Side-chain changes in a minibinder against mouse killer cell lectin-like receptor subfamily B member 1F

The target is the C-type lectin domain of mouse killer cell lectin-like receptor subfamily B member 1F.

Target sequence: HWNKCLFVSQISRPWAEGRDACSMEDAILLLIENKEELRFVQNLIKGKEQLFFIGLKYVQKEKIWKWIDGSILNPNLLRITGKDKENSCAIISHTEVFSDSCSSDNHWICQ

Starting minibinder, 88 residues: MRRVVLALEAGDGYIVLYAVEEGGERYDLMVSPSDLDSDEDLSEAIRRLAADPRVRRYVLRMLEELEAEYEVEFEEEARRLVDLVRAQ

All structures and outcomes described here are computational predictions, untested by experiment.

The first round makes the changes Leu29Ala and Val31Glu in the binder's third strand, and the design ranks lower than the start. Originally, Leu29 and Val31 form backbone hydrogen bonds with target Val8 and Leu6, respectively, while Leu29 rests on target Gln10 and Val31 on target Phe40 and Leu44. The variant cannot be placed reliably on the target. A charge facing hydrophobic residues is a plausible cost, as is the shortened leucine. The starting design remains the running best.

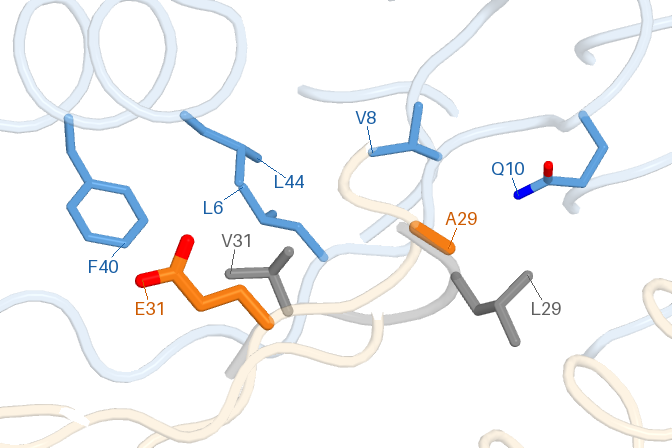
Val31Glu and Leu29Ala, with old side chains in gray, new ones in orange, and target Leu6, Val8, Gln10, Phe40 and Leu44 in blue. These views use one predicted model apiece and draw its polar contacts as dashes; only those that persist from model to model count as bonds in the text.

In round two, Tyr14Phe and Arg61Thr leave the rank about the same and are not kept. Either ring at position 14, on the binder's second strand, lies against target Phe40. In the second helix, threonine gives up Arg61's salt bridge to target Glu25, which binder Arg57 now touches. Neither the hydroxyl nor that bridge appears essential here.

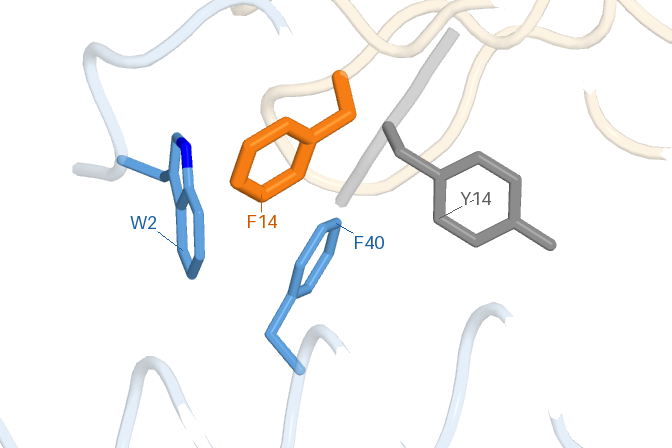
Tyr14Phe beside target Trp2 and Phe40.

Round three introduces Arg54Asn and Tyr58Arg in the second helix, and the result ranks far lower. In the running best, both original residues lean on target Phe7, and Arg54 also meets target Asp26 and hydrogen-bonds to the backbone of target Gln111. No dependable arrangement is predicted for the variant, so poorer cover of Phe7 is only a possible explanation.

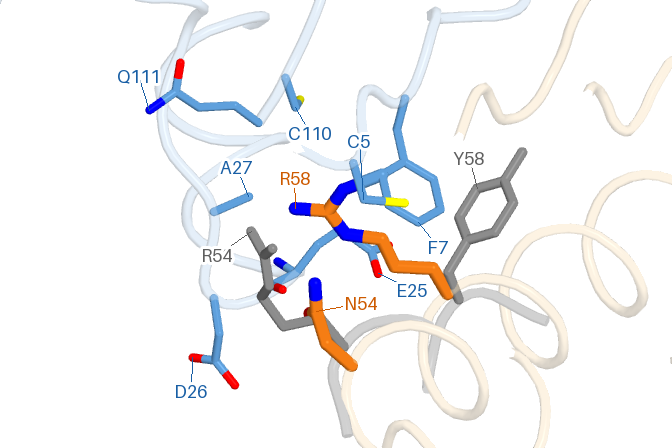
Tyr58Arg and Arg54Asn near target Phe7, Asp26 and Gln111.

With Asp28Pro and Pro33Ser, both in the third strand, round four ranks far higher. Position 28 trades a salt bridge with target Lys48 for nonpolar contact with target Leu44, and binder Glu25 takes over the bridge. Pro33 simply rested against target Trp2, Asn3 and Lys4, whereas serine stays against Trp2 and hydrogen-bonds to Asn3 and the Lys4 backbone. Having the amide hydrogen that proline lacks, it may extend the strand pairing. Binder Tyr27 also gains contact with target Ser9 and a hydrogen bond to target His107. Either change could drive the gain, and both enter the running best.

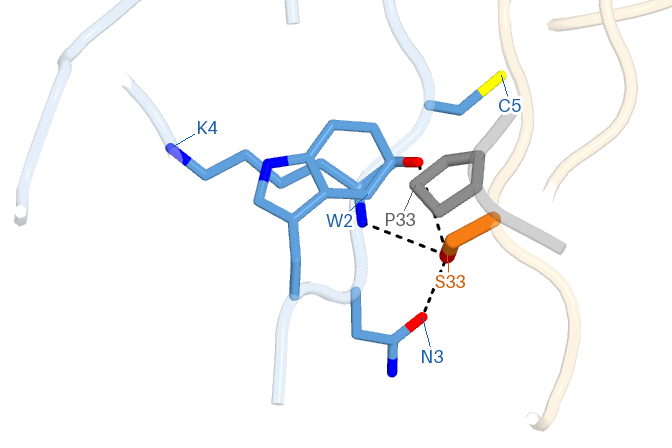
Pro33Ser alongside target Trp2, Asn3, Lys4 and Cys5.

Round five pairs Tyr14Phe with Val55Trp and ranks lower than this new running best. Position 14 still meets target Phe40, but position 55, in the second helix, moves from target Phe7 to Cys5. Binder Met30 loses its own contact with Cys5, and Ser33 loses a hydrogen bond to the target Lys4 backbone. Since Tyr14Phe was tolerated earlier, crowding by tryptophan is a reasonable suspicion, though it is not tested alone.

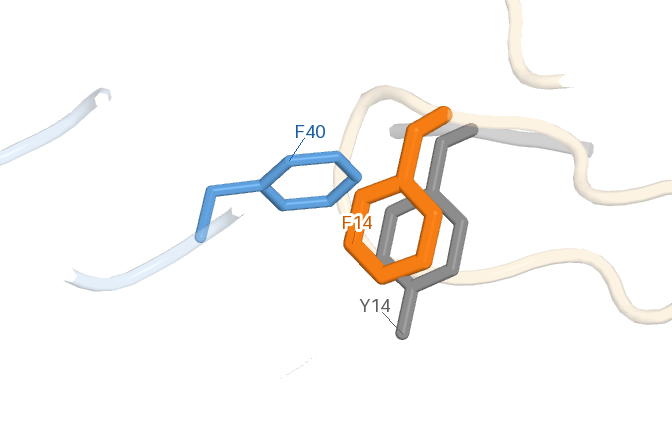
Tyr14Phe with target Phe40.

The third-strand changes Glu25Tyr and Met30Trp rank far lower in round six. The salt bridge from binder position 25 to target Lys48 becomes a hydrogen bond, and Trp30 touches only target Phe7, where methionine spanned Cys5 and Phe7. Binder Tyr27 shifts its packing from target Ser9 to Lys48. The lost charge pair and the rigid, bulky indole may both contribute.

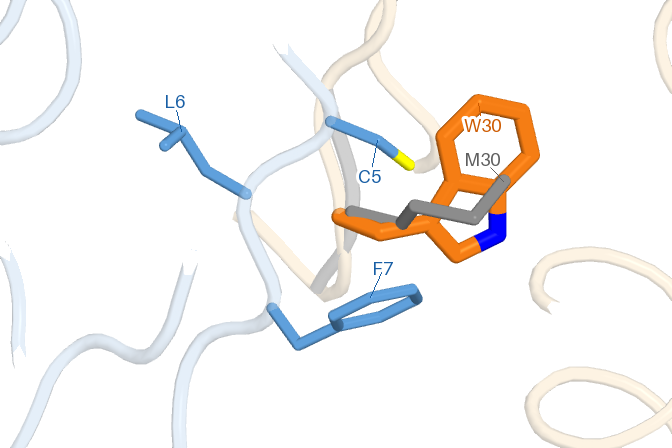
Met30Trp beside target Cys5, Leu6 and Phe7.

Round seven combines Val55Trp with Tyr58Met, and the design ranks lower. Trp55 again takes up target Cys5 while binder Met30 loses it. Met58 keeps contact with target Phe7 and reaches target Glu25, but lacks the tyrosine's hydrogen bond to the target Val8 backbone. A new salt bridge between binder Arg57 and target Glu25 apparently does not compensate.

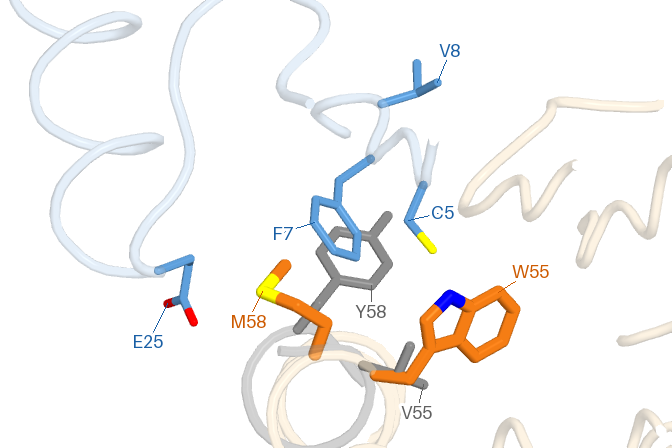
Tyr58Met and Val55Trp with target Cys5, Phe7, Val8 and Glu25.

In round eight, Leu36Gln and Arg54Tyr give a design that ranks far lower. Leu36, in a binder loop, only grazed target His1, and glutamine finds no lasting partner. Tyr54 stays against target Asp26 but loses the arginine's contact with target Phe7 and its hydrogen bond to the target Gln111 backbone. A long, flexible hydrogen-bond donor may suit this site better than a ring, although the loop change could also matter.

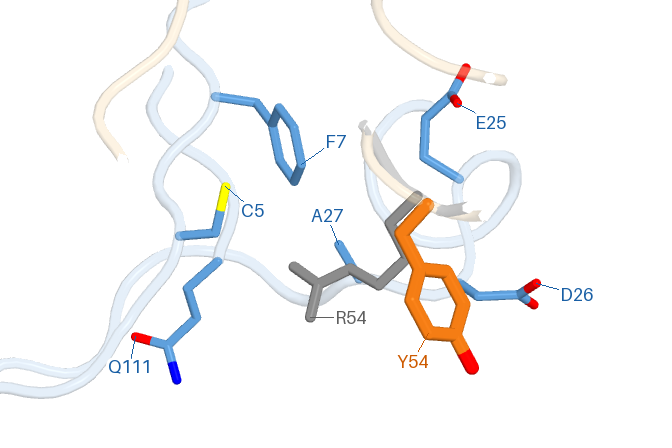
Arg54Tyr near target Phe7, Asp26 and Gln111.

Ser33Met and Arg57Lys follow in round nine, and the design ranks higher. Met33 gives up serine's side-chain hydrogen bonds but preserves the backbone pairing with target Lys4, and it lies against target Trp2, Lys4 and Phe40. A flexible nonpolar chain plausibly suits these aromatic neighbours. Lys57 maintains the salt bridge to target Asp26 and adds contact with target Glu25. The pair is carried forward in the running best.

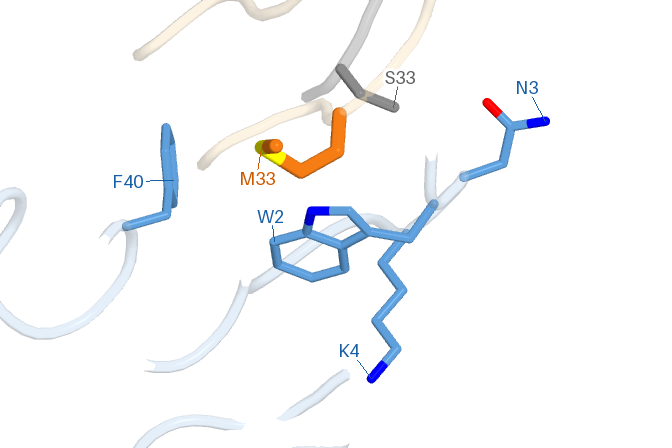
Ser33Met among target Trp2, Asn3, Lys4 and Phe40.

Round ten tries Ser32Trp with the reversal Met33Ser, which together rank lower. Trp32 settles against target Cys5, which serine only brushed, while Ser33 is left in faint contact with target Trp2, Asn3 and Lys4. The methionine's packing and the backbone bond to Lys4 are both gone. Serine made that bond in round four, so the neighbouring tryptophan may be disturbing the end of the strand.

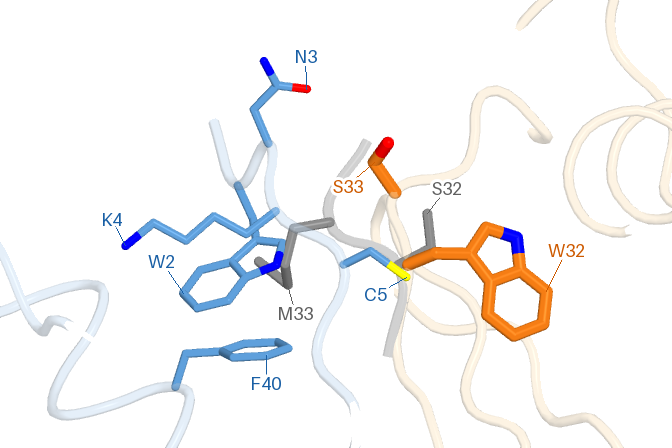
Met33Ser and Ser32Trp with target Trp2, Lys4, Cys5 and Phe40.

With Tyr14Ala and Val55Phe, the design of round eleven ranks far lower. Alanine still touches target Phe40, though it offers much less surface than a ring. Phe55 loses valine's contact with target Phe7 and scarcely reaches target Cys5. The result fits a poor tolerance for aromatic residues at position 55, but the smaller residue at 14 could be equally responsible.

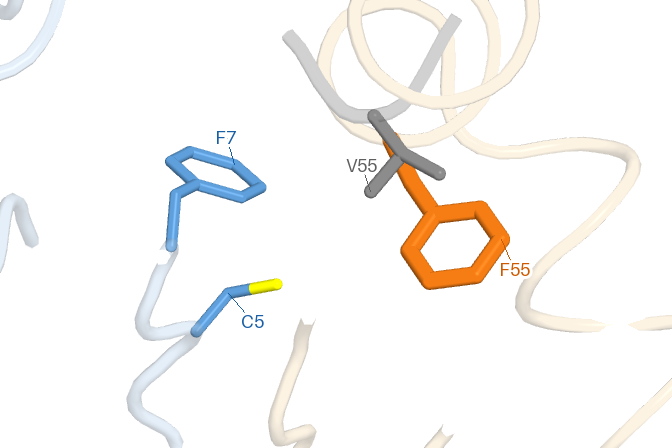
Val55Phe beside target Cys5 and Phe7.

Round twelve makes the changes Leu29Phe and Arg61Tyr and ranks far lower. Phe29 retains leucine's backbone bond to target Val8 and its contact with target Gln10. Tyr61 loses the salt bridge to target Glu25 and forms nothing stable in its place. Elsewhere, binder Tyr27 parts from target Phe52, and binder Glu65 from Gln10. Losing that bridge was tolerated in round two, so the cost may lie in accommodating the new rings.

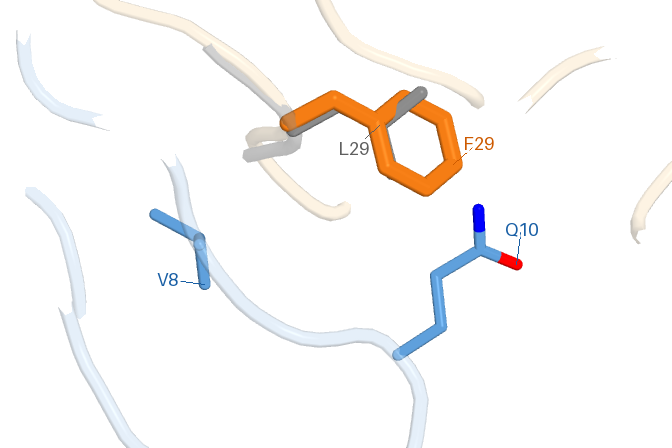
Leu29Phe with target Val8 and Gln10.

The rank is essentially unchanged by Ser34Val and Tyr58Phe in round thirteen, and the running best stands. Loop residue Ser34 only skimmed target His1 and Asn3, and valine has no persistent contact. Phe58 stays on target Phe7 without the hydrogen bond to the target Val8 backbone, which suggests that the ring matters more than its hydroxyl.

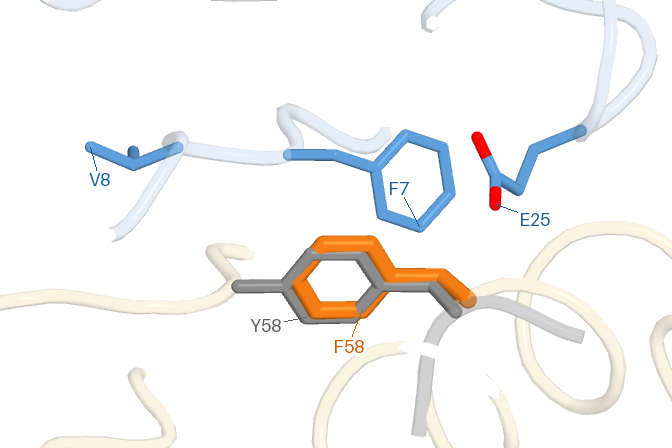
Tyr58Phe near target Phe7, Val8 and Glu25.

Round fourteen, with Met30Val and Met33Pro, ranks about level with the running best and is not adopted. Val30 holds target Phe7 but releases target Cys5. Pro33 lies along target Asn3, Lys4 and Cys5, without methionine's backbone bond or its contacts with target Trp2 and Phe40. The contacts do not explain why these losses cost so little.

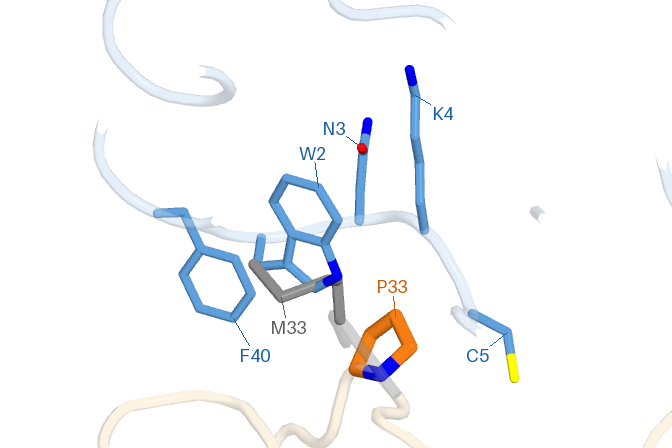
Met33Pro with target Trp2, Asn3, Lys4, Cys5 and Phe40.

In round fifteen, the adjacent strand changes Tyr27Gly and Pro28Trp rank far lower. Tyr27 nestled against target Val8, Ser9 and Phe52, with hydrogen bonds to the Ser9 backbone and target His107, and glycine keeps none of this. Trp28 extends beyond proline's partner, target Leu44, to Leu6, Val8 and Ile109, but binder Glu25 loses its bridge to target Lys48. The added hydrophobic contact seems either insufficient to replace the tyrosine or disruptive in itself.

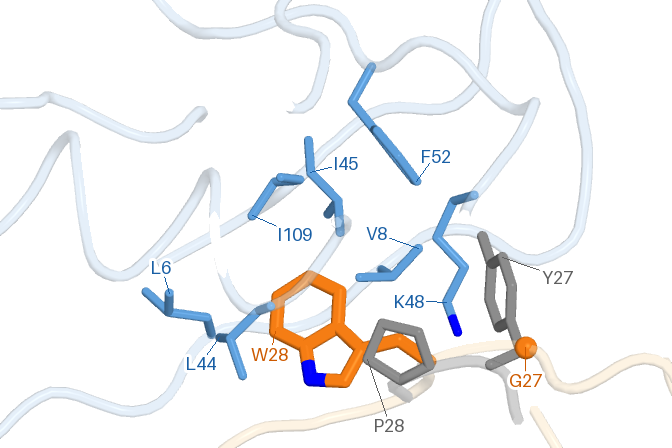
Tyr27Gly and Pro28Trp among target Leu6, Val8, Leu44, Phe52 and Ile109.

Round sixteen places Val55Glu and Met62Arg in the second helix, and the result ranks higher. Met62 hardly reached target Gln10, whereas Arg62 forms a backbone hydrogen bond to it, lies across target Phe7 and makes a salt bridge with target Glu25. Arginine's long stem and charged tip seem well matched to a ring next to an acid. Position 55 moves from Phe7 to target Cys5. Binder Arg54 and Tyr58 gain hydrogen bonds to the backbones of target Asp26 and Glu25, respectively, although Arg54 loses its packing. Both changes join the running best, their separate shares unknown.

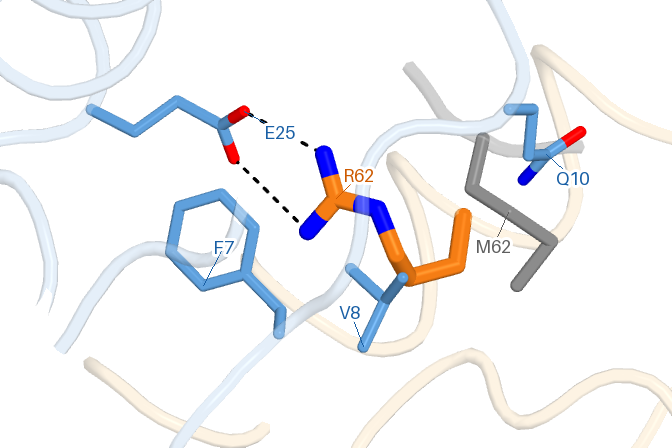
Met62Arg with target Phe7, Val8, Gln10 and Glu25.

Tyr27Arg and the reversal Glu55Val make up round seventeen, which ranks far lower. Arg27 offers a hydrogen bond to target Gln10 in place of the tyrosine's network with target Val8, Ser9, Phe52 and His107. Val55 only grazes target Cys5, and the hydrogen bonds just gained by binder Arg54 and Tyr58 disappear. As in round fifteen, removing Tyr27 accompanies a large drop, but the second change may share the blame.

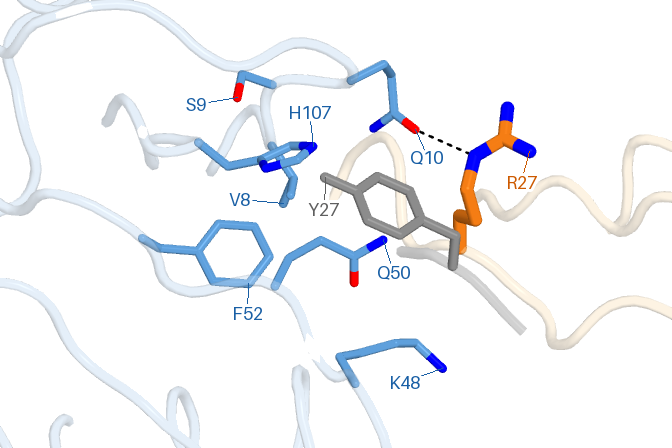
Tyr27Arg near target Val8, Ser9, Gln10, Phe52 and His107.

In round eighteen, the binder receives Glu25Trp and Met30Trp and ranks far lower. Trp25 cannot form the salt bridge with target Lys48 and makes only glancing contact with it. Trp30 loses methionine's hold on target Cys5 and merely brushes target Leu6 and Phe7. This echoes round six, but because the same positions change together, their effects remain entangled.

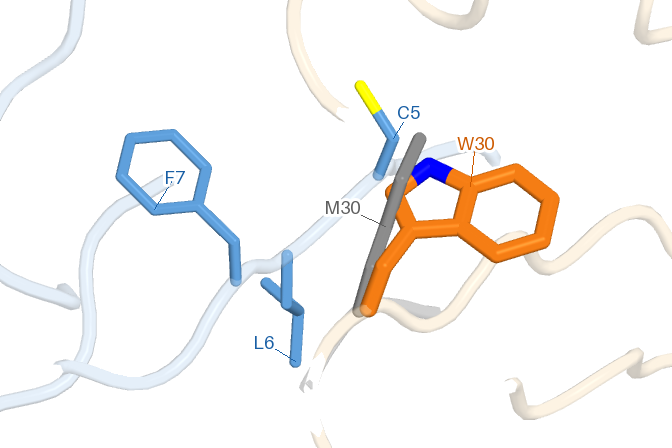
Met30Trp alongside target Cys5, Leu6 and Phe7.

Round nineteen joins Asp35Glu to the reversal Arg62Met, and the design ranks lower. Either acid at loop position 35 sits at the fringe of target Asn3. Met62 loses the arginine's contact with target Phe7 and its bridge to target Glu25, and only skims target Gln10. Binder Tyr58 also lets go of target Cys5 and the Glu25 backbone. The loop change is conservative, so the result is consistent with a useful role for Arg62, without proving it.

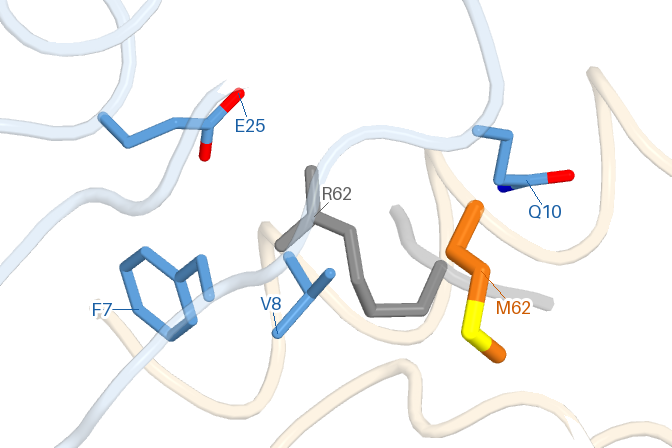
Arg62Met with target Phe7, Val8, Gln10 and Glu25.

The best design overall is that of round sixteen. It carries Asp28Pro, Pro33Met, Val55Glu, Arg57Lys and Met62Arg relative to the start, ranks far higher than it, and has a confidently predicted interface.

Final sequence: MRRVVLALEAGDGYIVLYAVEEGGERYPLMVSMSDLDSDEDLSEAIRRLAADPRERKYVLRRLEELEAEYEVEFEEEARRLVDLVRAQ

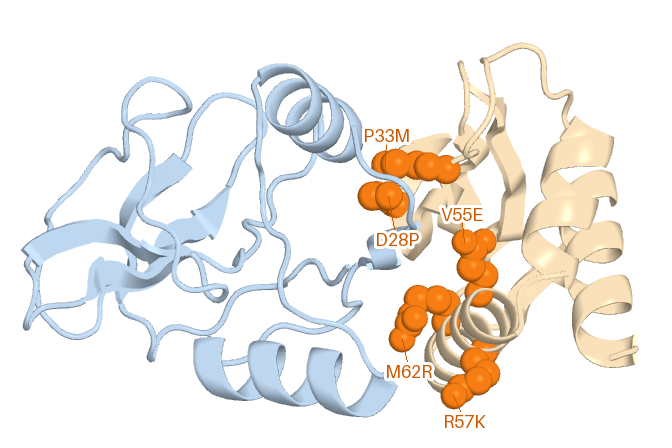
The final complex, with the target in pale blue, the binder in pale orange and side chains that differ from the start as orange spheres.

Against this target, the predictions favor a binder strand whose backbone at positions 29, 31 and 33 pairs with target Val8, Leu6 and Lys4. Around it, nonpolar surfaces from binder Tyr14, Val16, Pro28, Val31 and Met33 cover target Phe40 and Leu44, although proline at 33 is tolerated alongside valine at 30. The favored designs keep a tyrosine at 27, whose ring and polar groups engage target Val8, Ser9, Phe52 and His107, and an acid at binder position 25 opposite target Lys48. On the second helix, they place an aromatic ring at 58 over target Phe7, an arginine at 54 by target Asp26, and, together with Glu55, an arginine at 62 reaching both target Phe7 and Glu25.

Because every round changes two residues, advice on any single position is an inference. With that limit, the predictions disfavor a charge at binder position 31, the replacement of Tyr27 or Arg54, the loss of the ring at 14 or 58, and large aromatic residues at 25, 28, 29, 30, 32, 55 or 61. They favor preserving the strand pairing and surrounding it with side chains of fitting size and complementary charge over simply adding bulk.